# Mutating a nanobody against the hydroxyacylglutathione hydrolase GloC

The binder covered a patch of GloC where beta strands lie beside the end of a helix, a surface that mixes hydrophobic side chains with lysines and glutamates. The target came from Gammaproteobacteria, and its sequence may represent one domain of the enzyme.

Target sequence: MLQVKIVPVTAFAQNCSIVWDSETKEAVLIDAGGEPEKLKQEVEVLGLTVKALWLTHGHLDHAGAVGALVKIWNVPVIGPHKEDQFWLDMIQEVSARYGFPIPEPVKVDQWLEGGETLTLGDEKFEVRFAPGHTPGHVNIL

Starting nanobody: EVQLVESGGGVVQPGGSLRLSCVASRIDVSETYMAWYRQTPGNQRDWLATIQPDGKTYYADSVKGRFTVSRDNAKNTVYLQMNSLRPEDTALYYCRDALNDYWGQGTLVTVSS

Backbone model:
């Protein structure tokens, strides 16, 4: 059965979603925007195995913990659309401008284009290209 | 309102044992992730143990083999059995509903030499 916990992160309380299968304990994090140690601890307390980090778009407050979490879990980064590569490339500069700690760089392993199916255990998620907020924004349904 | 009330703390000699209780109201401890933490002055709360809805348990390395989490569903209560206590186990101990982010107020354990 699919389970979700919303974990607010950063000074702006941006929502990271922890999504998992209750039988397999396999999980993904969607938009891990900051506080990688807090997110690591929540995963640990829930007894989860993270399989991937998913991104809807490339803004700092949605991607800011991804680089650190890859170092911790050695899992693939999936998404957003490649039109957001410039936002991801700027994450360290944007953090410095706002006075936040400088995050680890983000390297995307699989860009999303829209129309894909992502899986977690037996659960399936549809990817839709949804430019607007950012040029590389996707929805994961 | 949800309440988690810890009890069973006290003073114990090194090598001793203590059992903590966490009585819950307005949640079902068997349908969520119940966890124990501890906190020393000036530090963050440290996760110790979790019991899952299916009854599976797991532990932080620092307490594995010495601490046991269990529950009594009829009493809506979670327990932490602490054995082979050491002075470094002195802390304020909390229970938490880790799915819904409810915390108790804590119970103090002092291991005095």
């Amino acid at each position: 059965m699919l389970q979700v916990k919303i974990v607010p992160v950063t000074a702006f309380a941006q929502n990271c979603s922890i999504v998992w299968d209750s039988e397999t304990k396999e999980a993904v994090l969607i938009d891990a925007g900051g506080e990688p140690e807090k997110l690591k601890q929540e995963v640990e307390v829930l007894g989860l195995t993270v399989k991937a980090l998913w991104l809807t778009h490339g803004h700092l407050d949605h991607a800011g913990a991804v680089g650190a979490l890859v170092k911790i879990w050695n899992v693939p980064v999936i998404g957003p659309h490649k039109e957001d590569q410039f936002w991801l490339d700027m994450i360290q500069e944007v953090s410095a401008r706002y006075g936040f700690p400088i995050p680890e760089p983000v390297k995307v392993d699989q860009w999303l284009e829209g129309g894909e199916t992502l899986t977690l255990g037996d659960e399936k998620f549809e990817v839709r290209f949804a430019p607007g907020h950012t040029p590389g924004h996707v929805n994961i349904l | 309102e949800v309440q988690l009330v810890e009890s069973g703390g006290g003073v114990v000699q090194p090598g001793g044992s203590l059992r903590l209780s966490c009585v819950a109201s307005r949640i079902d401890v068997s349908e969520t992730y119940m966890a124990w933490y501890r906190q020393t002055p000036g530090n963050q709360r440290d996760w110790l143990a979790t019991i899952q809805p299916d009854g599976k348990t797991y532990y932080a390395d620092s307490v594995k083999g010495r601490f046991t989490v269990s529950r009594d569903n009829a009493k809506n209560t979670v327990y932490l059995q602490m054995n082979s206590l050491r002075p470094e186990d002195t802390a304020l101990y909390y229970c938490r509903d880790a799915l819904n982010d409810y915390w108790g107020q804590g119970t103090l354990v002092t291991v005095s030499s």

All structures were computed, and each change in binding reflects how a structure prediction model rated that mutant's interface, with nothing measured. Residues are numbered sequentially along each chain, without an antibody numbering scheme.

On the target, the strands presented Lys5, Trp20 and Lys25, while the helix presented Glu42, Glu44, Val45 and Leu46, followed by Gly47 in a loop. The nanobody met them with its three CDR loops and with framework Trp47, which lay against target Glu44 and Val45. Each mutant was built from, and compared with, the best design so far.

## Ala98Val

Ala98Val, in CDR3, was predicted to be harmless. The alanine had hydrogen-bonded to target Lys5 through its backbone. Valine preserved that bond and added packing against target Val45 and Leu46, but the extra hydrophobic contact brought no evident benefit, so alanine stayed.

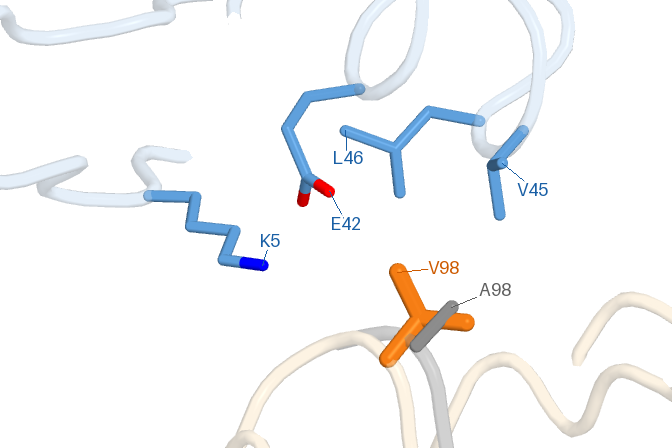
Ala98Val near target Lys5, Glu42, Val45 and Leu46, with the old side chain in gray, the new one in orange and target residues in blue. In every panel, a dashed line is a polar contact in that particular model; the description keeps to bonds found in a majority of the models.

## Tyr33His

In CDR1, Tyr33His was expected to reduce affinity. Tyrosine had hydrogen-bonded to target Trp20 and rested against both Trp20 and Leu46, whereas histidine touched only Leu46. A smaller, more polar ring may have suited this hydrophobic spot less well.

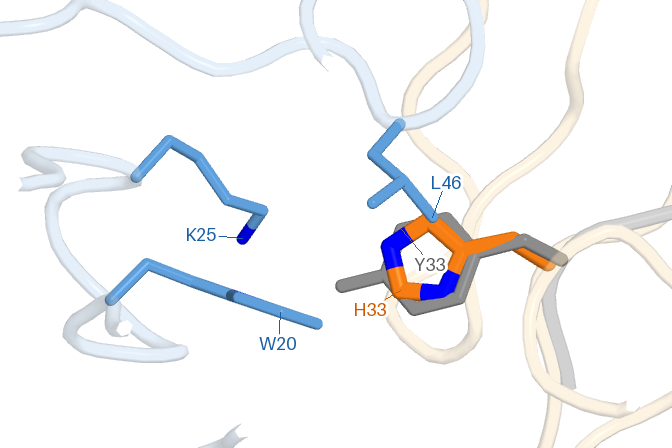
Tyr33His with target Trp20, Lys25 and Leu46.

## Arg96Tyr

The CDR3 mutation Arg96Tyr was predicted to be very harmful. Arginine had formed a salt bridge with target Glu42, despite sitting near the like charge of target Lys5. With a neutral tyrosine that pairing was impossible, and the model could not place the nanobody reliably.

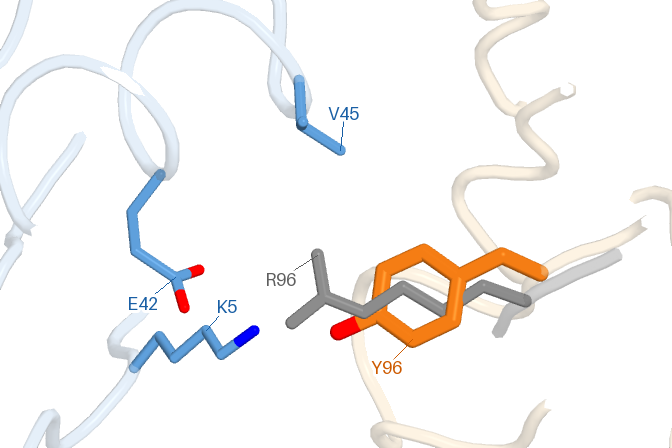
Arg96Tyr with target Lys5, Glu42 and Val45.

## Tyr33Phe

Tyr33Phe was expected to leave affinity about the same. Phenylalanine stayed against target Leu46 but gave up both the hydrogen bond and the packing with Trp20. Elsewhere, binder Ala98 gained contact with target Val45, and binder Asp54 lost its salt bridge to target Lys25.

Since histidine had also lost Trp20 and fared worse, that loss alone could not explain the outcomes. The starting design remained the best so far.

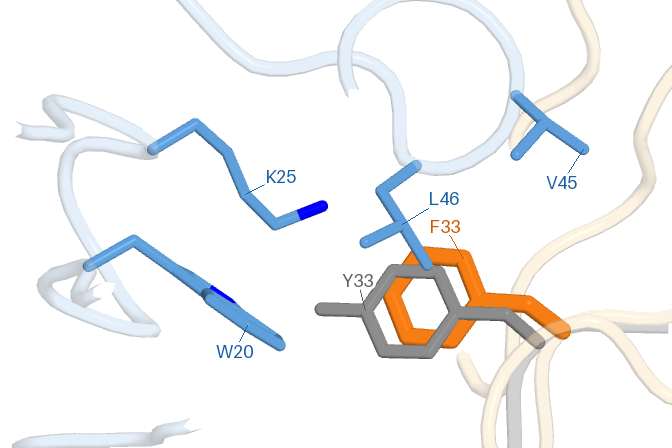
Tyr33Phe with target Trp20, Lys25, Val45 and Leu46.

## Lys56Glu

Reversing a CDR2 charge with Lys56Glu was predicted to be helpful. Neither side chain made a lasting contact with the target, so direct contacts did not explain the gain. One possibility is that a negative charge suited a loop facing target Lys25 better than a positive one. This mutant became the best design so far, and Glu56 was carried forward.

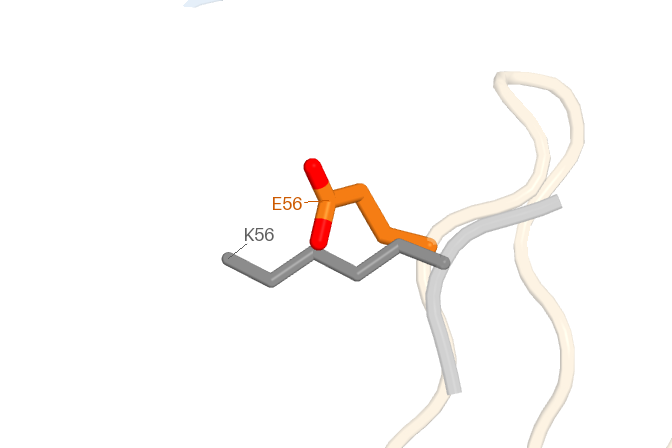
Lys56Glu, with no target residue near enough to be drawn.

## Arg96Lys

Although it kept the positive charge, Arg96Lys was expected to reduce affinity sharply. The arginine's salt bridge to target Glu42 gave way to a complex with no dependable binding mode. Charge alone was apparently insufficient, perhaps because lysine lacks the reach and the broad hydrogen-bonding group of arginine.

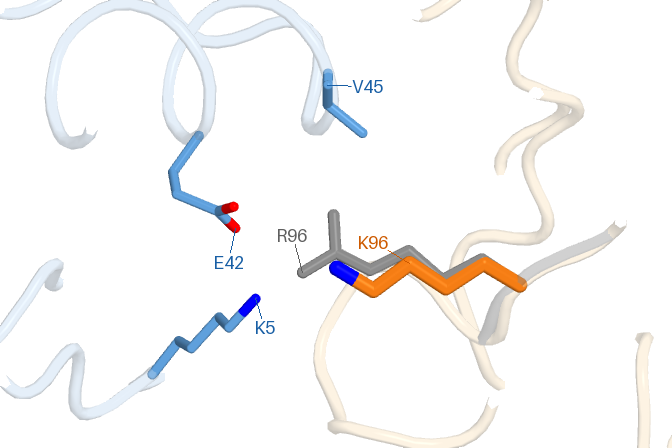
Arg96Lys, laid onto the earlier design's pose, with target Lys5, Glu42 and Val45.

## Asp101Phe

Asp101Phe, also in CDR3, was predicted to be highly harmful. The aspartate had paired with target Lys5 while lying close to the like-charged Glu42. Phenylalanine removed both the attraction and the possible repulsion, and the nanobody's placement became uncertain. The salt bridge probably outweighed the unfavorable neighbor, though the added bulk may also have mattered.

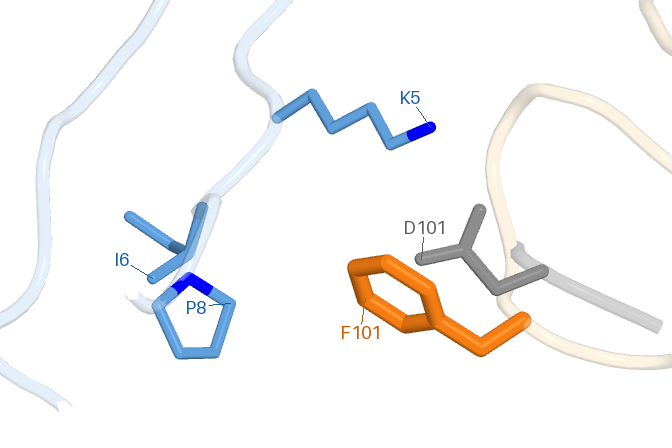
Asp101Phe with target Lys5, Ile6 and Pro8.

## Leu99Phe

The model rated Leu99Phe as harmless. This CDR3 leucine had leaned on target Trp20, and phenylalanine did the same while also reaching target Val4. The site seemed to have room for a larger hydrophobic group without rewarding it, and leucine was retained.

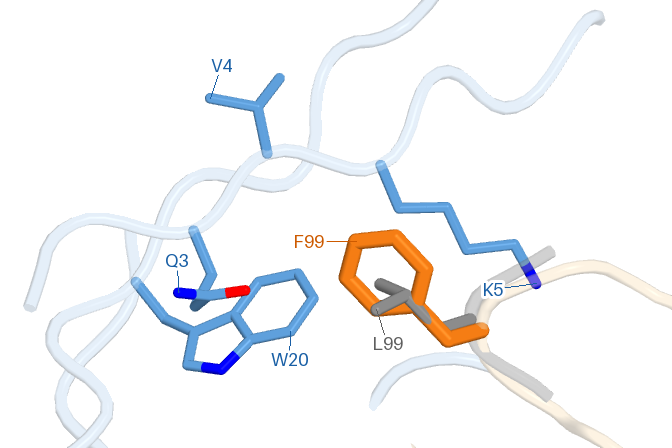
Leu99Phe with target Gln3, Val4, Lys5 and Trp20.

## Tyr33Gln

A large drop in affinity was expected from Tyr33Gln. Where tyrosine had engaged target Trp20 and Leu46, glutamine yielded no trustworthy model of the complex. Its flexible amide can form hydrogen bonds but probably could not substitute for a flat ring against these hydrophobic residues.

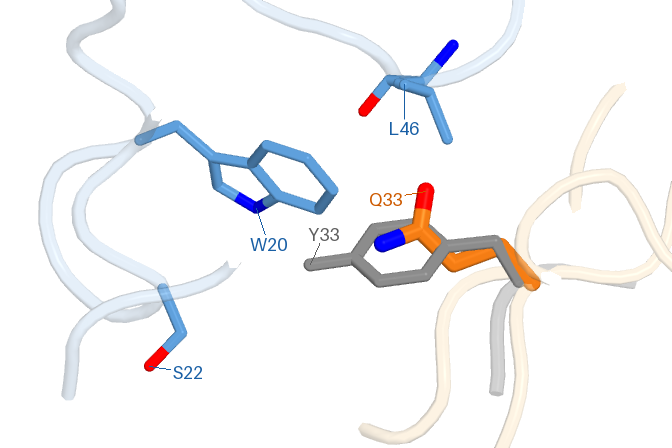
Tyr33Gln with target Trp20, Ser22 and Leu46.

## Leu99Pro

Leu99Pro was predicted to be severely harmful. The leucine had covered part of target Trp20, but with proline the model settled on no convincing arrangement. Given that phenylalanine was tolerated, proline may have been too short to reach Trp20, or may have bent the backbone beside binder Ala98 and its bond to target Lys5.

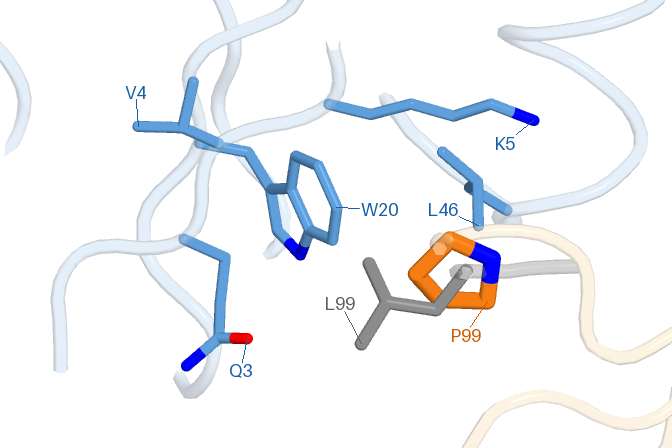
Leu99Pro with target Gln3, Val4, Lys5, Trp20 and Leu46.

## Tyr33Phe in the Glu56 design

Repeated with Glu56 present, Tyr33Phe was expected to reduce affinity greatly. The ring still lay against target Trp20 and Leu46, but the hydrogen bond to Trp20 was gone, and binder Gln52 no longer packed against target Lys25.

The hydroxyl may have mattered more in this design, although the contacts did not explain why the same mutation had been neutral before. Tolerance in one sequence did not guarantee tolerance in a close relative.

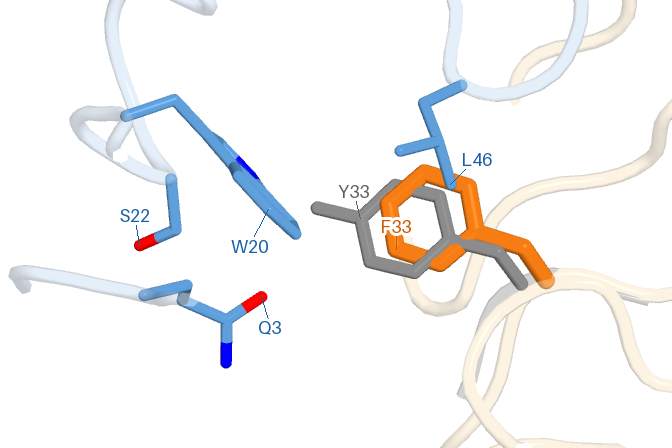
Tyr33Phe in the Glu56 design, with target Gln3, Trp20, Ser22 and Leu46.

## Arg96Thr

Arg96Thr was predicted to do major harm. Short and uncharged, threonine could not replace the salt bridge to target Glu42, and no reliable complex emerged. Together with the tyrosine and lysine mutants, this suggested that the position needed both the charge and the shape of arginine.

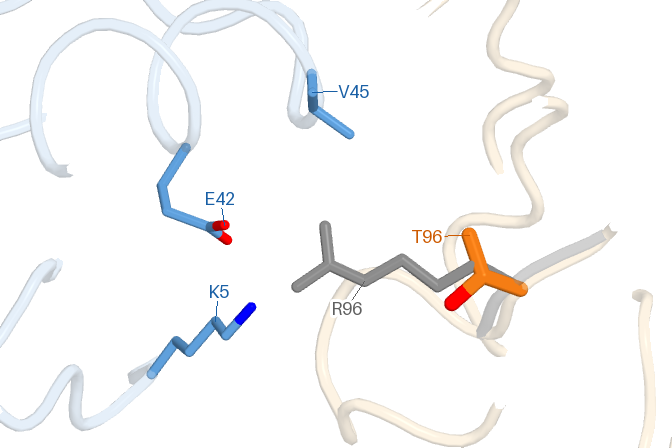
Arg96Thr, laid onto the earlier design's pose, with target Lys5, Glu42 and Val45.

## Tyr58Phe

Little change in affinity was expected from Tyr58Phe in CDR2. Both rings sat against target Gly47, so the tyrosine's hydroxyl appeared to contribute little. The mutation was not carried forward.

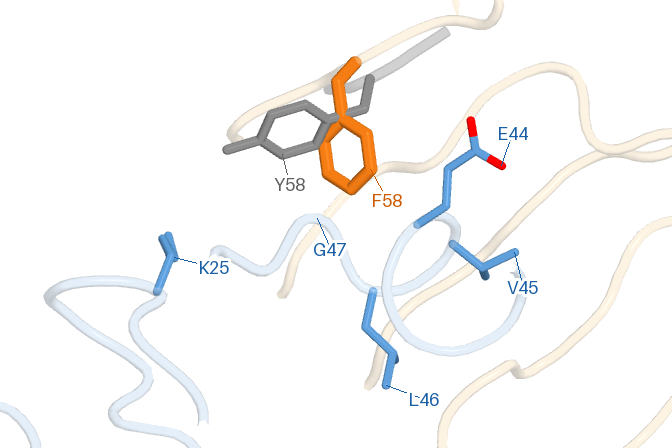
Tyr58Phe with target Lys25, Glu44, Val45, Leu46 and Gly47.

## Tyr33His in the Glu56 design

On this background, Tyr33His was predicted to be strongly harmful. Histidine again kept contact with target Leu46 while losing the tyrosine's hydrogen bond and packing with Trp20. The penalty was larger than in the starting design, as it had been for phenylalanine, suggesting that the Glu56 design depended more heavily on tyrosine here.

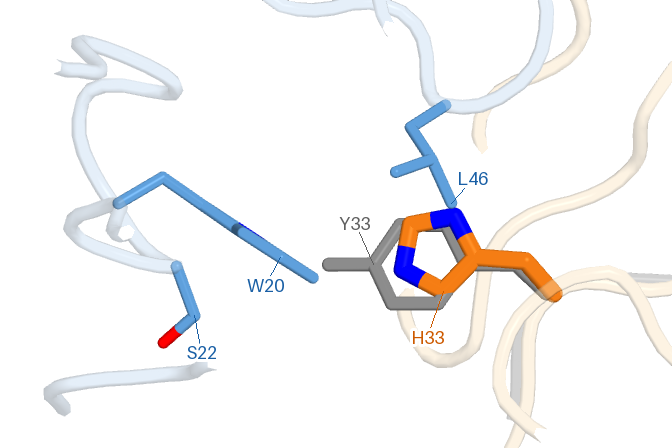
Tyr33His in the Glu56 design, with target Trp20, Ser22 and Leu46.

## Thr50Ile

Thr50Ile, in CDR2, was expected to cut affinity steeply. Threonine had hydrogen-bonded to the backbone of target Val45, and the isoleucine mutant could not be docked with any certainty. Isoleucine is bulkier and has no hydroxyl, so it may have crowded the helix end while leaving a backbone group without a partner.

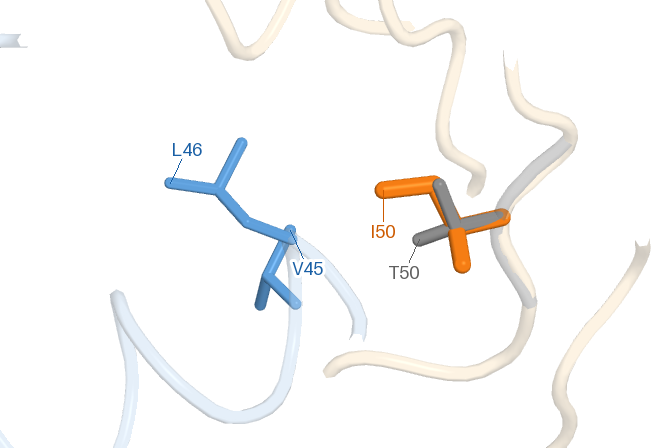
Thr50Ile, laid onto the earlier design's pose, with target Val45 and Leu46.

## Asp54Phe

The prediction for Asp54Phe in CDR2 was harmful. The aspartate's salt bridge with target Lys25 was exchanged for packing against target Ser22 and Glu23. Binder Glu56 took up a salt bridge to Lys25, but binder Gln52 lost its hydrogen bond to that lysine. The new contacts apparently fell short of compensating, perhaps because a hydrophobic ring gains little against polar residues.

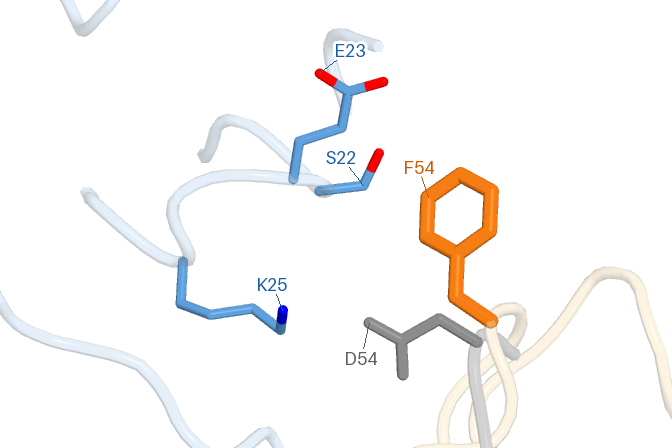
Asp54Phe with target Ser22, Glu23 and Lys25.

## Tyr58Asn

Tyr58Asn was expected to enhance affinity. In place of a ring resting on target Gly47, asparagine hydrogen-bonded to the backbone of target Glu44 and Val45. Binder Gln52 meanwhile lost its packing against target Lys25 and a hydrogen bond to the backbone of Leu46.

Backbone carbonyls at the end of a helix lack their usual partners, and a short amide is well suited to satisfy them. That could explain why asparagine helped where phenylalanine changed little. This mutant became the best design so far.

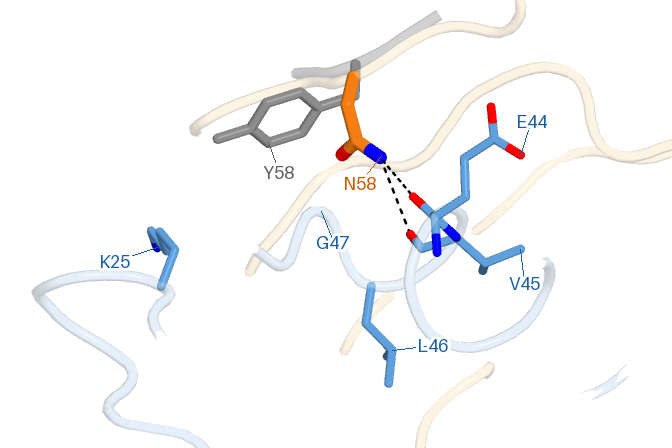
Tyr58Asn with target Lys25, Glu44, Val45, Leu46 and Gly47.

## The final design

The best design overall combined Lys56Glu and Tyr58Asn. It was predicted to bind far better than the starting nanobody, and its interface was modelled with confidence.

Final nanobody: EVQLVESGGGVVQPGGSLRLSCVASRIDVSETYMAWYRQTPGNQRDWLATIQPDGETNYADSVKGRFTVSRDNAKNTVYLQMNSLRPEDTALYYCRDALNDYWGQGTLVTVSS

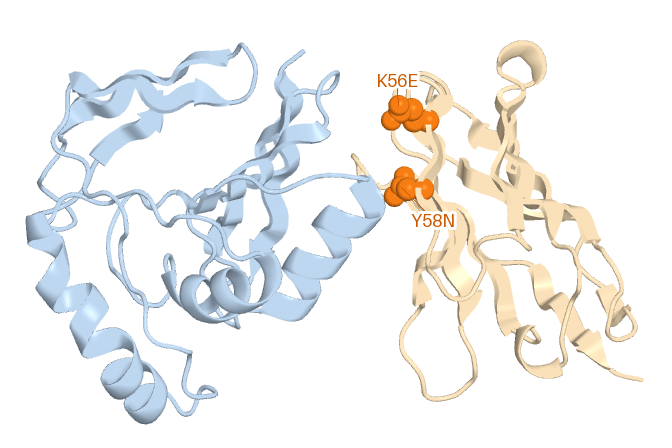
The final complex, with the target in pale blue, the binder in pale orange and the mutated side chains Glu56 and Asn58 as orange spheres.

## What this target wants from a binder

At the hydrophobic patch of target Trp20 and Leu46, the predictions favored tyrosine at binder position 33, which both packed and hydrogen-bonded, and leucine or phenylalanine at 99. At the helix end, they favored small polar side chains, binder Thr50 and Asn58, bonding to the backbone around target Glu44 and Val45. Binder Trp47 packed there too, but was never varied.

Among the charged positions, the predictions favored binder Arg96 opposite target Glu42, Asp101 opposite Lys5, and Asp54, supported by Gln52, opposite Lys25. Glutamate was preferred to lysine at binder position 56, even without a steady contact.

The predictions argued against replacing binder Tyr33 or Arg96, even conservatively, against proline at 99, and against hydrophobic side chains in place of Thr50, Asp54 or Asp101. Extra hydrophobic contact at 98 or 99 was tolerated but offered no predicted gain.